# Reading a minibinder's interface with a Streptomyces dehydratase

The target is 4a-hydroxytetrahydrobiopterin dehydratase from Streptomyces, or possibly one domain of it.

Target sequence: MPTEPLPQREVEDRLRELPGWSFADDRISRTYRLATHFAAAAMVVHVARVQDELDHHSDLTLGYDTVTVSVHTHEAGGAVTERDFRLASRVDAVAAAHGAS

The site is mostly helical. One stretch of the target supplies F38, A39, A42, V45, H46, R49, E53 and L54. Another supplies R86, S89, R90, A93, V94, A97 and H98, followed by G99 in a loop.

The binder is a 94-residue minibinder that faces this site mainly with its strands.

Starting binder sequence: GETESYVIRGENGNLAIIIFYDRDTNTFTAVALYNDGDTISIAEVIFTLPDDEDFLALTDEEIPELVLDLLADHIELIRSDEELSATRVSNRDR

In silico complex, binder last:
């Protein structure tokens, strides 16, 4: 049962290991900044592929020089689960490779 | 997954190549995005390498170079002499 909702205390504990991620409205999210719009678009392509590989998708938003990922687990009634944290860790690594802050 | 990934970036911010390598099938997928000032080009190329010993132990440094060579053979996406950097994406969740 990998889609069990995490209590808020556990979400907050897990976020200590993921600086830049925050919890609000039963979602975890982060906004990354990139040097150019093109670099942000390239990161979006990479993240989209990772989400397909994990079969776990976020609200993925391309701004002018930002990328925002906002995720929860639909199968858990829209709550945050371990799957959301797995995605967050993967996106952090992708962002670093693209030079995001 | 078992897919490893790499990013190649041009120093001028006009090129990004995203490489996915599946060691189980010895297959690369390269997604290349290039902006030449007039046109933005997006290409996806898939390579499967032979199952011989010369290709089975590719290093993190060799993989981006091999993909660049293969892309040059298939598309004229990389015609600049700009400096390129390559970064392996860290897969910390085991």
């Amino acid at each position: 049962m990998p889609t069990e909702p995490l209590p808020q205390r556990e979400v907050e504990d897990r976020l200590r290991e993921l600086p830049g991620w925050s919890f609000a409205d039963d979602r975890i999210s982060r906004t990354y900044r990139l040097a150019t719009h093109f670099a942000a678009a390239a990161m979006v392509v990479h993240v989209a592929r990772v989400q397909d590989e994990l079969d776990h998708h976020s609200d993925l938003t391309l701004g002018y020089d930002t990328v925002t990922v906002s995720v929860h687990t639909h199968e858990a009634g829209g709550a945050v689960t371990e799957r959301d944290f797995r995605l967050a860790s993967r996106v952090d690594a992708v962002a670093a490779a693209h030079g995001a802050s | 997954g078992e897919t490893e990934s790499y990013v190649i970036r041009g120093e001028n911010g006009n090129l990004a190549i995203i490489i996915f390598y599946d060691r189980d099938t010895n297959t690369f997928t390269a997604v290349a995005l290039y902006n030449d000032g007039d046109t933005i080009s997006i290409a996806e190329v898939i390579f499967t390498l032979p199952d011989d010993e010369d290709f089975l132990a590719l290093t993190d440094e060799e993989i981006p170079e091999l993909v660049l060579d293969l892309l040059a053979d298939h598309i004229e996406l990389i015609r600049s002499d700009e400096e390129l950097s390559a970064t392996r994406v860290s897969n910390r969740d085991r």

All structures and outcomes here come from comparing computed models, and none is measured. Each mutant is made from the best binder so far, called the working design, and judged against it. Edited positions always belong to the binder.

## 1. Position 93

Does D to P at position 93 improve predicted binding, or is it a liability?

Neither; it is predicted to be neutral, so the starting binder stays. This loop aspartate forms a salt bridge with target R86, while proline makes no lasting contact. Hydrogen bonds appear from binder T3 to target E53 and from binder R9 to the backbone of target A97, and may offset the loss.

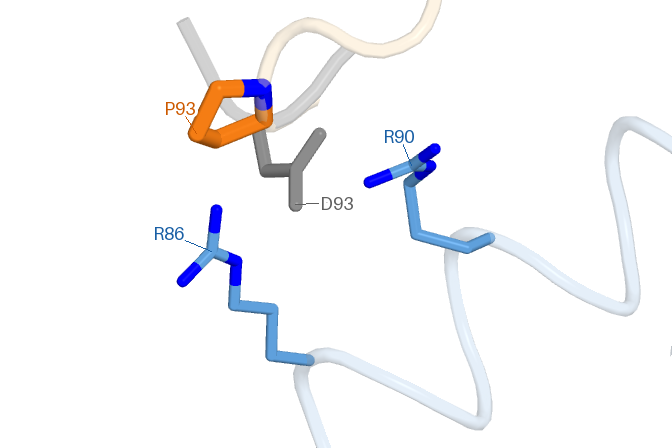
D to P at position 93 is shown with target R86 and R90, with the old side chain gray, the new one orange and target residues blue, as in all close-ups. Here and below, any dashes link polar atoms that lie close in one sampled model; a bond that most other predictions lack is treated as absent in the text.

## 2. Positions 3, 33, 35 and 91

Should I expect a boost in binding from T to N at position 3, L to I at 33, N to W at 35 and N to E at 91?

No, expect a decline; the mutant has no reliable docked model. Binder L33 and N35, on strand 3, normally rest against target F38, while the two loop residues only graze target E53 and R90. Reshaping both F38 contacts could spoil the fit, but no edit is isolated.

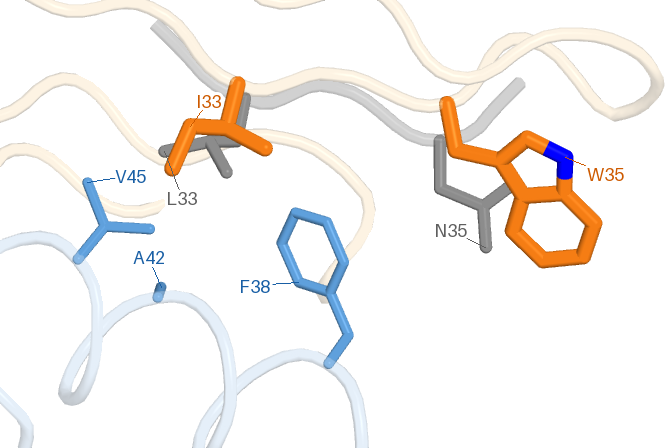
L to I at position 33 and N to W at 35 are shown with target F38, A42 and V45.

## 3. Positions 3, 9, 15 and 91

Imagine T to K at position 3, R to F at 9, L to V at 15 and N to K at 91. How would affinity compare?

Predicted affinity is lower, with no dependable pose. Binder R9, on strand 1, lies against target H98 and hydrogen-bonds to its backbone, a bond phenylalanine's side chain cannot make. The other three residues start with only slight contacts. That makes position 9 a suspect, though this mutant cannot settle it.

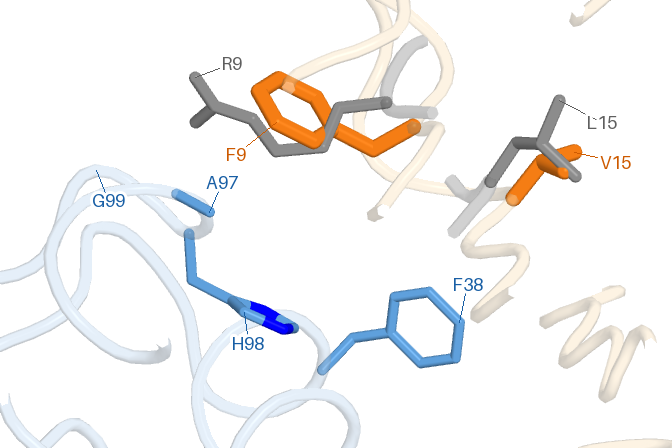
R to F at position 9 and L to V at 15 are shown with target F38, A97, H98 and G99.

## 4. Position 87

Suppose T to P at position 87 were present. Would this become a poorer binder?

No, it is predicted to be about as good. The strand 5 threonine sits against target A97, and proline loses that contact. Binder I18 also leaves target V45, and binder V89 leaves target A93 and V94, while binder T3 gains a hydrogen bond to target E53. The contacts do not readily explain why these losses cost so little.

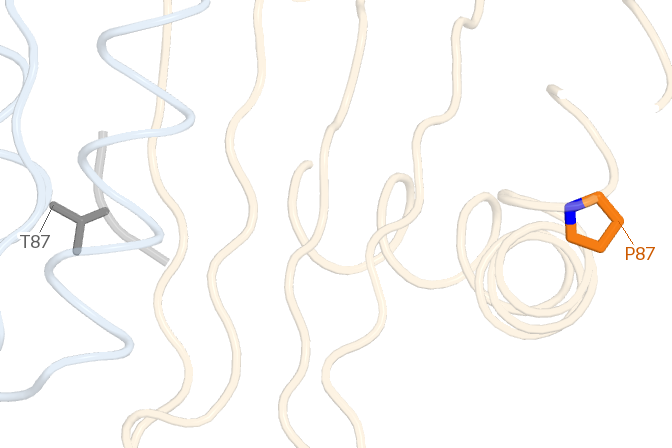
T to P at position 87 is shown with the old binder laid onto the new pose and no target residue near enough to draw.

## 5. Position 33

Does L to Y at position 33 improve predicted binding, or is it a liability?

It is a predicted liability, and no convincing complex forms. Leucine gives target F38 a nonpolar partner of moderate size. Tyrosine adds a rigid ring and a hydroxyl, which this spot probably cannot accommodate.

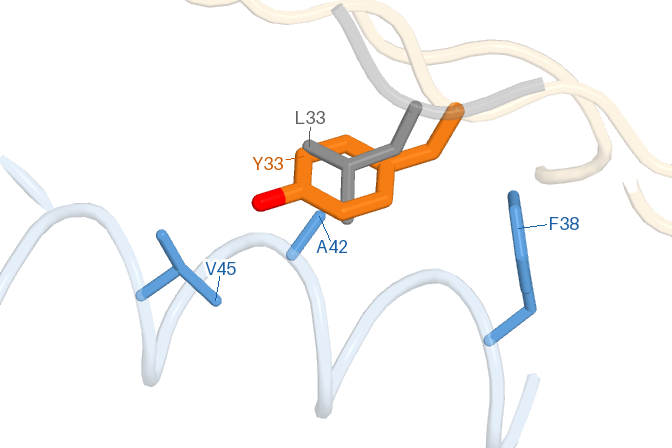
L to Y at position 33 is shown with target F38, A42 and V45.

## 6. Position 89

Should I expect V to A at position 89 to boost binding?

Yes, a boost is predicted, and this mutant becomes the working design. Valine on strand 5 presses against target A93 and V94, whereas alanine only brushes them, along with target H46, R90 and A97.

Elsewhere, binder E2 gains a salt bridge with target R90, binder T3 hydrogen-bonds to target E53 through both backbone and side chain, and binder D93 loses its bridge to target R86. The smaller side chain may let the binder settle into a better position.

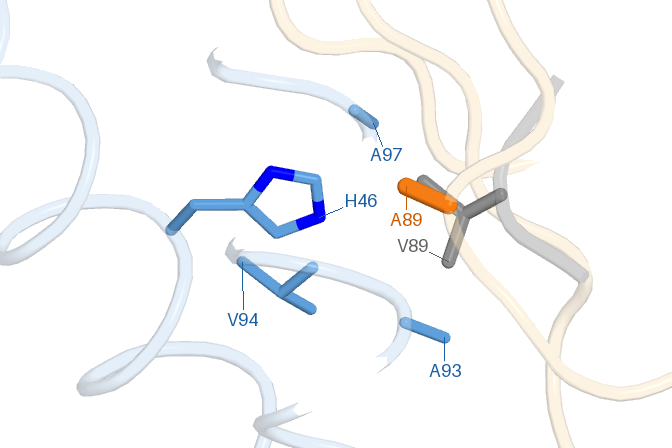
V to A at position 89 is shown with target H46, A93, V94 and A97.

## 7. Positions 16, 88, 90 and 92

Imagine A to I at position 16, R to K at 88, S to P at 90 and R to P at 92. How would affinity compare?

Predicted affinity is higher, and all four edits are carried forward. On strand 2, alanine hardly reaches target F38 and A42, but isoleucine fits against both, suiting their nonpolar character. Binder P92 meets target S89 and R90, where arginine had no stable contact. Position 88 remains marginal, and position 90 gives up its contact with target R90.

Binder N91 swaps a hydrogen bond to target S89 for packing against target R90, and binder D93 regains its salt bridge. The prolines may stiffen this loop, but the credit belongs to the group.

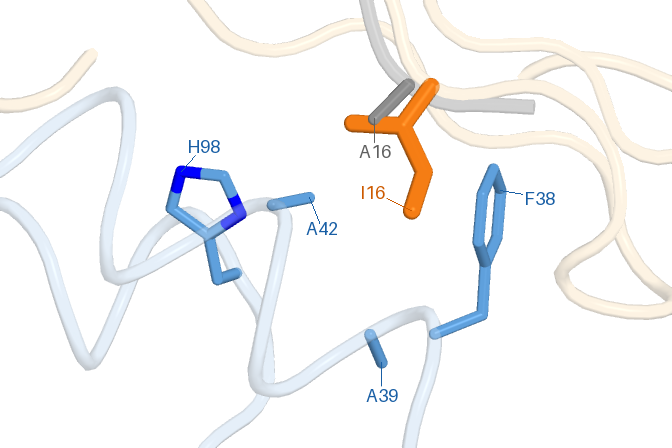
A to I at position 16 is shown with target F38, A39, A42 and H98.

## 8. Position 18

Suppose I to V at position 18 were present. Would this become a poorer binder?

Yes, a far poorer one is predicted. This strand 2 isoleucine spans target V45, H46 and H98, and valine retains only H46. Binder E2 also loses its bridge to target R90. Isoleucine's one extra carbon seems to provide the reach that links the two stretches of the site.

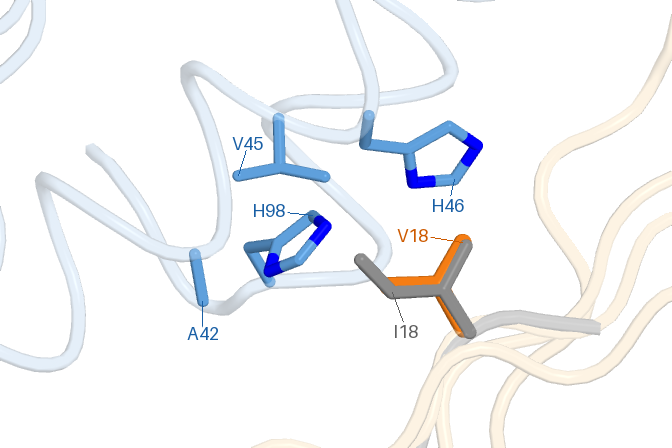
I to V at position 18 is shown with target A42, V45, H46 and H98.

## 9. Position 29

Does T to I at position 29 improve predicted binding, or is it a liability?

Neither; it is neutral in the model and is not kept. In the working design, this strand 3 threonine only skims target R49, and isoleucine does the same. A more hydrophobic side chain apparently finds little to bury here.

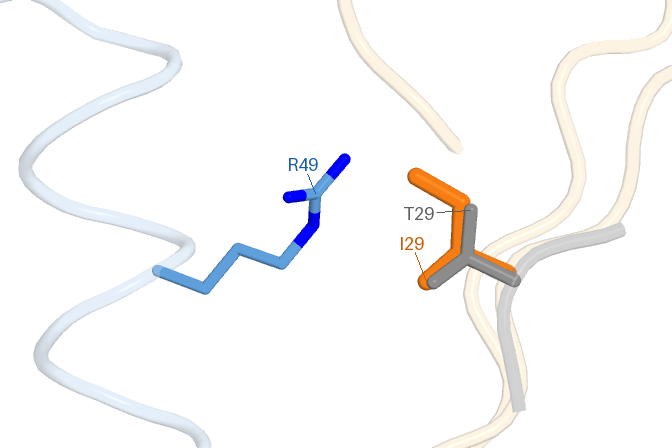
T to I at position 29 is shown with target R49.

## 10. Position 34

Should I expect Y to T at position 34 to boost binding?

Yes, a boost is predicted, and the edit joins the working design. Both residues make only glancing contact with target F38, so the contacts do not explain the gain. Threonine generally favors strands and might help strand 3 present binder L33 and N35.

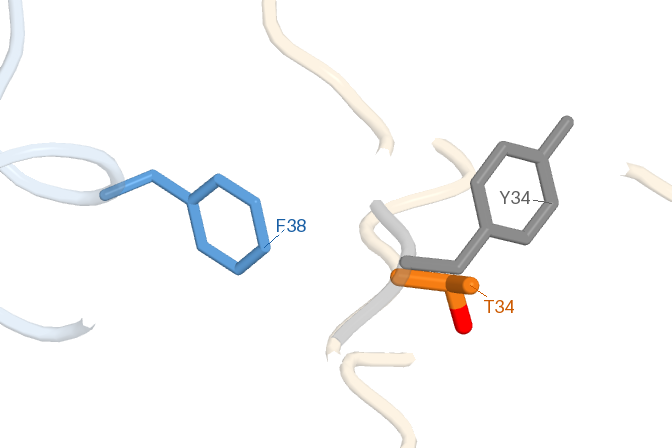
Y to T at position 34 is shown with target F38.

## 11. Position 35

Imagine a version differing only by N to Q at position 35. How would its affinity compare?

Predicted affinity is roughly unchanged, so asparagine stays. Both amides lie against target F38, suggesting room for a slightly longer polar side chain. A close approach between binder E2 and target E53, both negative, disappears without evident benefit.

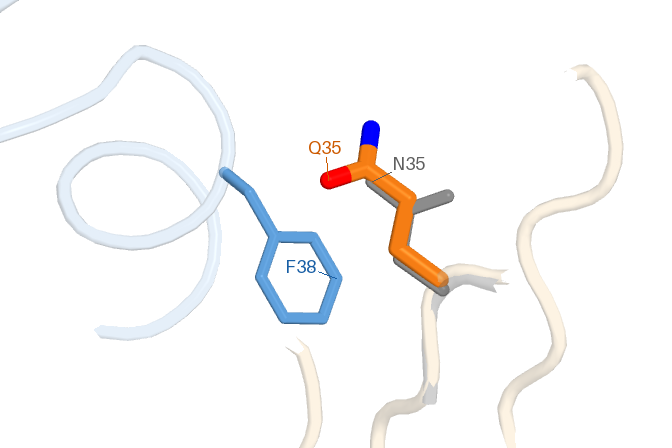
N to Q at position 35 is shown with target F38.

## 12. Position 29

Suppose T to I at position 29 were present, now alongside binder T34. Would this become a poorer binder?

No, it is predicted to be about as good, and threonine stays. Either side chain again just grazes target R49. Binder E2 no longer crowds target E53, again to no clear effect.

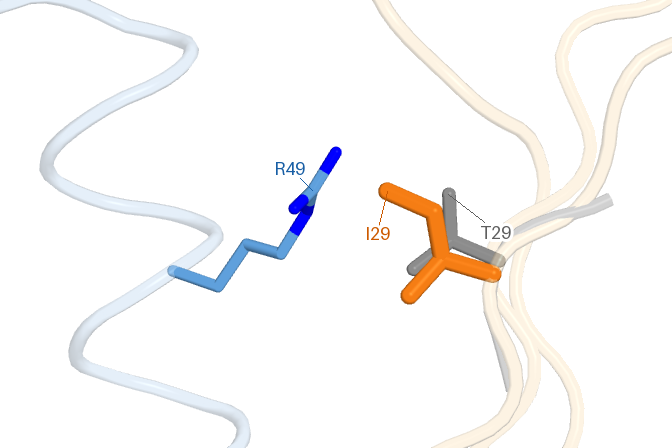
T to I at position 29 is shown with target R49.

## 13. Position 9

Does R to F at position 9, on its own, improve predicted binding, or is it a liability?

It is a large predicted liability. Phenylalanine still touches target H98 but cannot hydrogen-bond to its backbone. Binder A89 also loses its contact with target V94, and a new one between binder L33 and target V45 does not compensate. Arginine's hydrogen bond near the end of the target helix probably matters, which fits mutant 3.

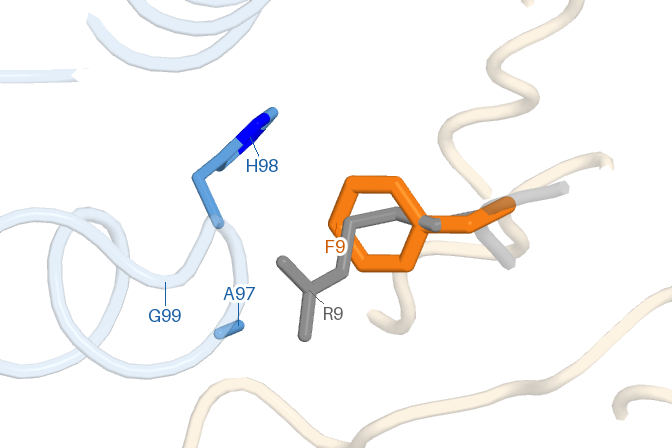
R to F at position 9 is shown with target A97, H98 and G99.

## 14. Positions 9, 20, 29 and 33

Should I expect a boost in binding from R to H at position 9, F to K at 20, T to E at 29 and L to F at 33?

No, expect a steep decline, with no trustworthy pose. Histidine lacks arginine's reach toward the target H98 backbone. Lysine replaces a ring lying against target H46 and R49, putting a positive charge near that arginine, although glutamate at 29 could in principle pair with it. Phenylalanine adds bulk beside target F38 and A42. The blame cannot be divided among these edits.

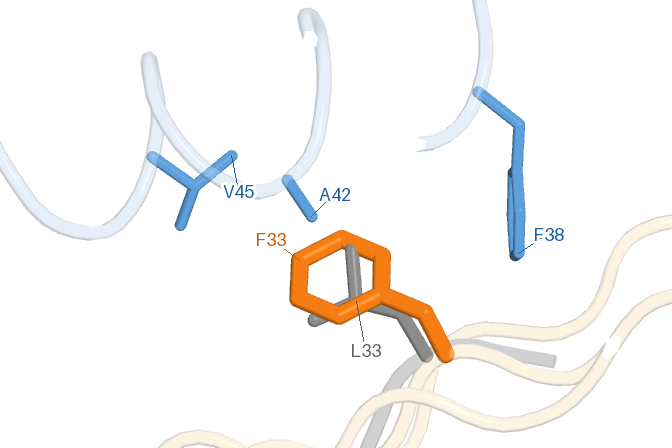
L to F at position 33 is shown with target F38, A42 and V45.

## 15. Position 79

Imagine a version differing only by R to K at position 79. How would its affinity compare?

Predicted affinity is comparable, and arginine stays. The edit preserves the charge of a loop residue that has no persistent target contact in either form. Binder E2 loses a salt bridge with target R86, which therefore seems dispensable.

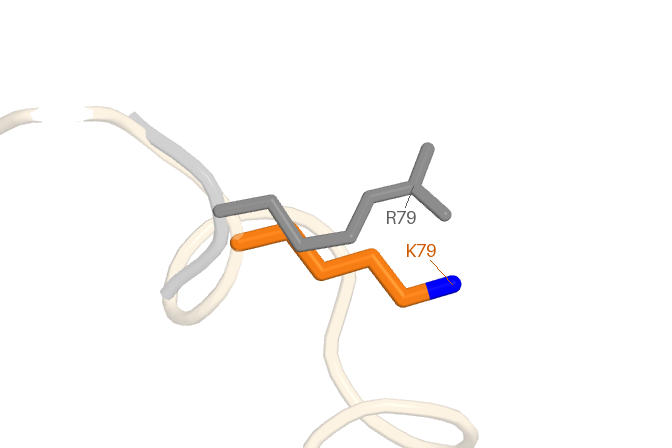
R to K at position 79 is shown with no target residue near enough to draw.

## 16. Positions 16, 88, 89 and 92

Suppose I to A at position 16, K to A at 88, A to V at 89 and P to R at 92 were present. Would this become a poorer binder?

Yes, a poorer one is predicted. Three of these edits restore starting residues. Position 16 loses its snug fit with target F38 and A42, position 88 loses its faint touch on target A97, and binder residues 91 and 92 leave target R90. Valine at 89 adds contact with target A93, but it was already the less favored residue in mutant 6. The result agrees with the earlier gains without separating them.

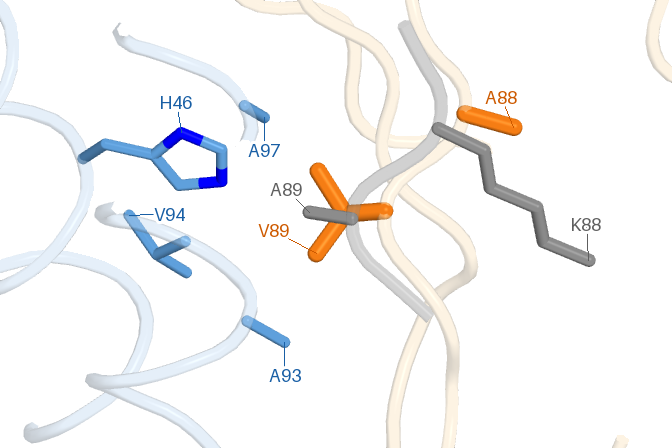
A to V at position 89 and K to A at 88 are shown with target H46, A93, V94 and A97.

## 17. Position 35

Does N to I at position 35 improve predicted binding, or is it a liability?

It is a large predicted liability. Isoleucine still meets target F38, but binder I40 on strand 4 loses its own contact with that ring. Since glutamine is tolerated, isoleucine's branching near the backbone or its lack of an amide may upset the arrangement around F38.

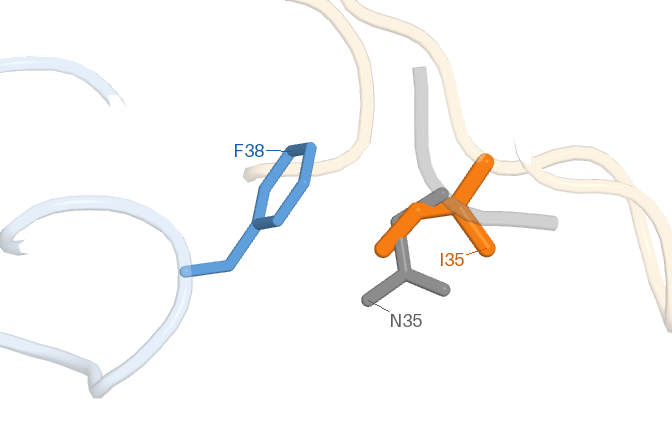
N to I at position 35 is shown with target F38.

## 18. Position 87

Should I expect T to F at position 87 to boost binding?

No, expect no change, so threonine stays. Both side chains rest on target A97, and binder R9 shifts its hydrogen bond from the backbone of target H98 to that of A97. With proline also tolerated earlier, position 87 appears permissive.

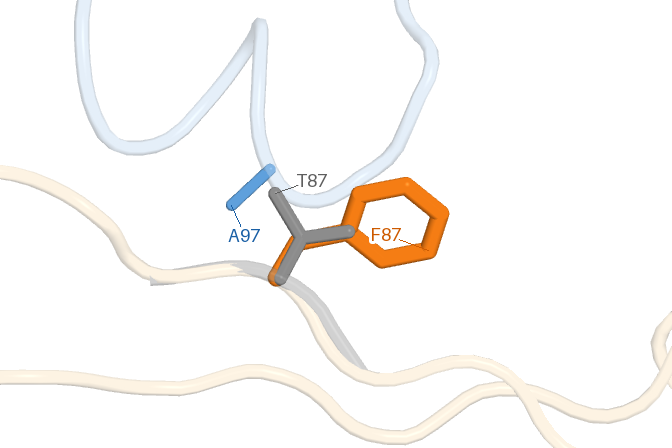
T to F at position 87 is shown with target A97.

## 19. Positions 2, 3, 33 and 40

Imagine E to L at position 2, T to P at 3, L to A at 33 and I to V at 40. How would affinity compare?

Predicted affinity is far lower, and no credible pose emerges. Leucine cannot form binder E2's salt bridge with target R86. Proline lacks the hydroxyl and backbone NH that threonine can offer target E53. The other two edits shrink side chains that cover target F38. Both ends of the interface change together, so the cause is unresolved.

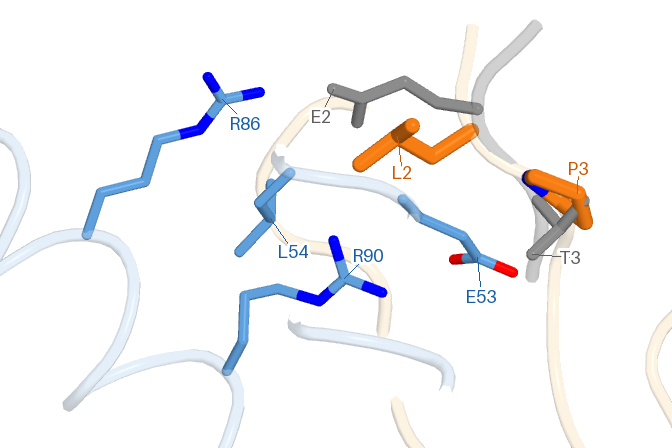
E to L at position 2 and T to P at 3 are shown with target E53, L54, R86 and R90.

## The resulting design

The best design overall is mutant 10. It carries A to I at position 16, Y to T at 34, R to K at 88, V to A at 89, S to P at 90 and R to P at 92. It is predicted to bind far better than the starting binder, with a confidently modelled interface.

Final binder sequence: GETESYVIRGENGNLIIIIFYDRDTNTFTAVALTNDGDTISIAEVIFTLPDDEDFLALTDEEIPELVLDLLADHIELIRSDEELSATKAPNPDR

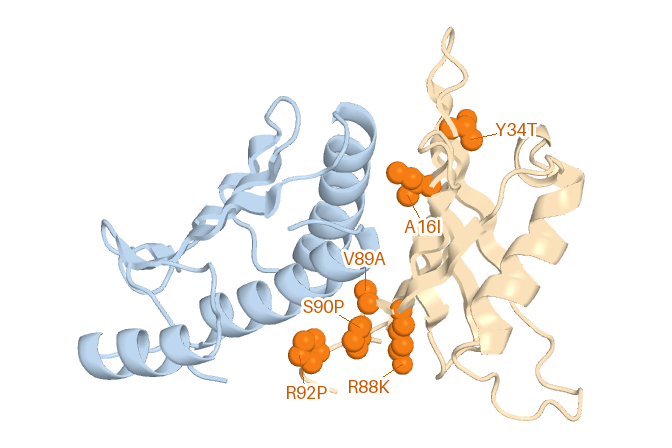
The whole final complex is shown with the target pale blue, the binder pale orange and the side chains that differ from the start as orange spheres.

## What this target wants from a binder

The predictions favor closely fitted aliphatic side chains at the center. Binder I18 spans target V45, H46 and H98, while binder L33 and I16 cover target F38 and A42, though I16 is supported only by grouped edits. Around target F38, the models favor an amide at binder position 35 and, for unclear reasons, threonine over tyrosine at 34. They prefer a small residue at binder position 89, facing target V94.

At the edges, the predictions favor arginine at binder position 9, hydrogen-bonding to the target backbone at H98 or A97. Binder T3 bonds to target E53, binder S5 and F20 meet target H46, binder V7 meets target A97 and H98, binder I40 meets target F38, and binder P92 meets target R90, but none of these is tested alone. Binder positions 29, 79 and 87 tolerate the replacements tried, and individual salt bridges to target R86 appear expendable.

The predictions argue against shortening binder I18, and against phenylalanine at position 9, tyrosine at 33, isoleucine at 35 and valine at 89. They reward a side chain sized to its place more than extra bulk or hydrophobicity.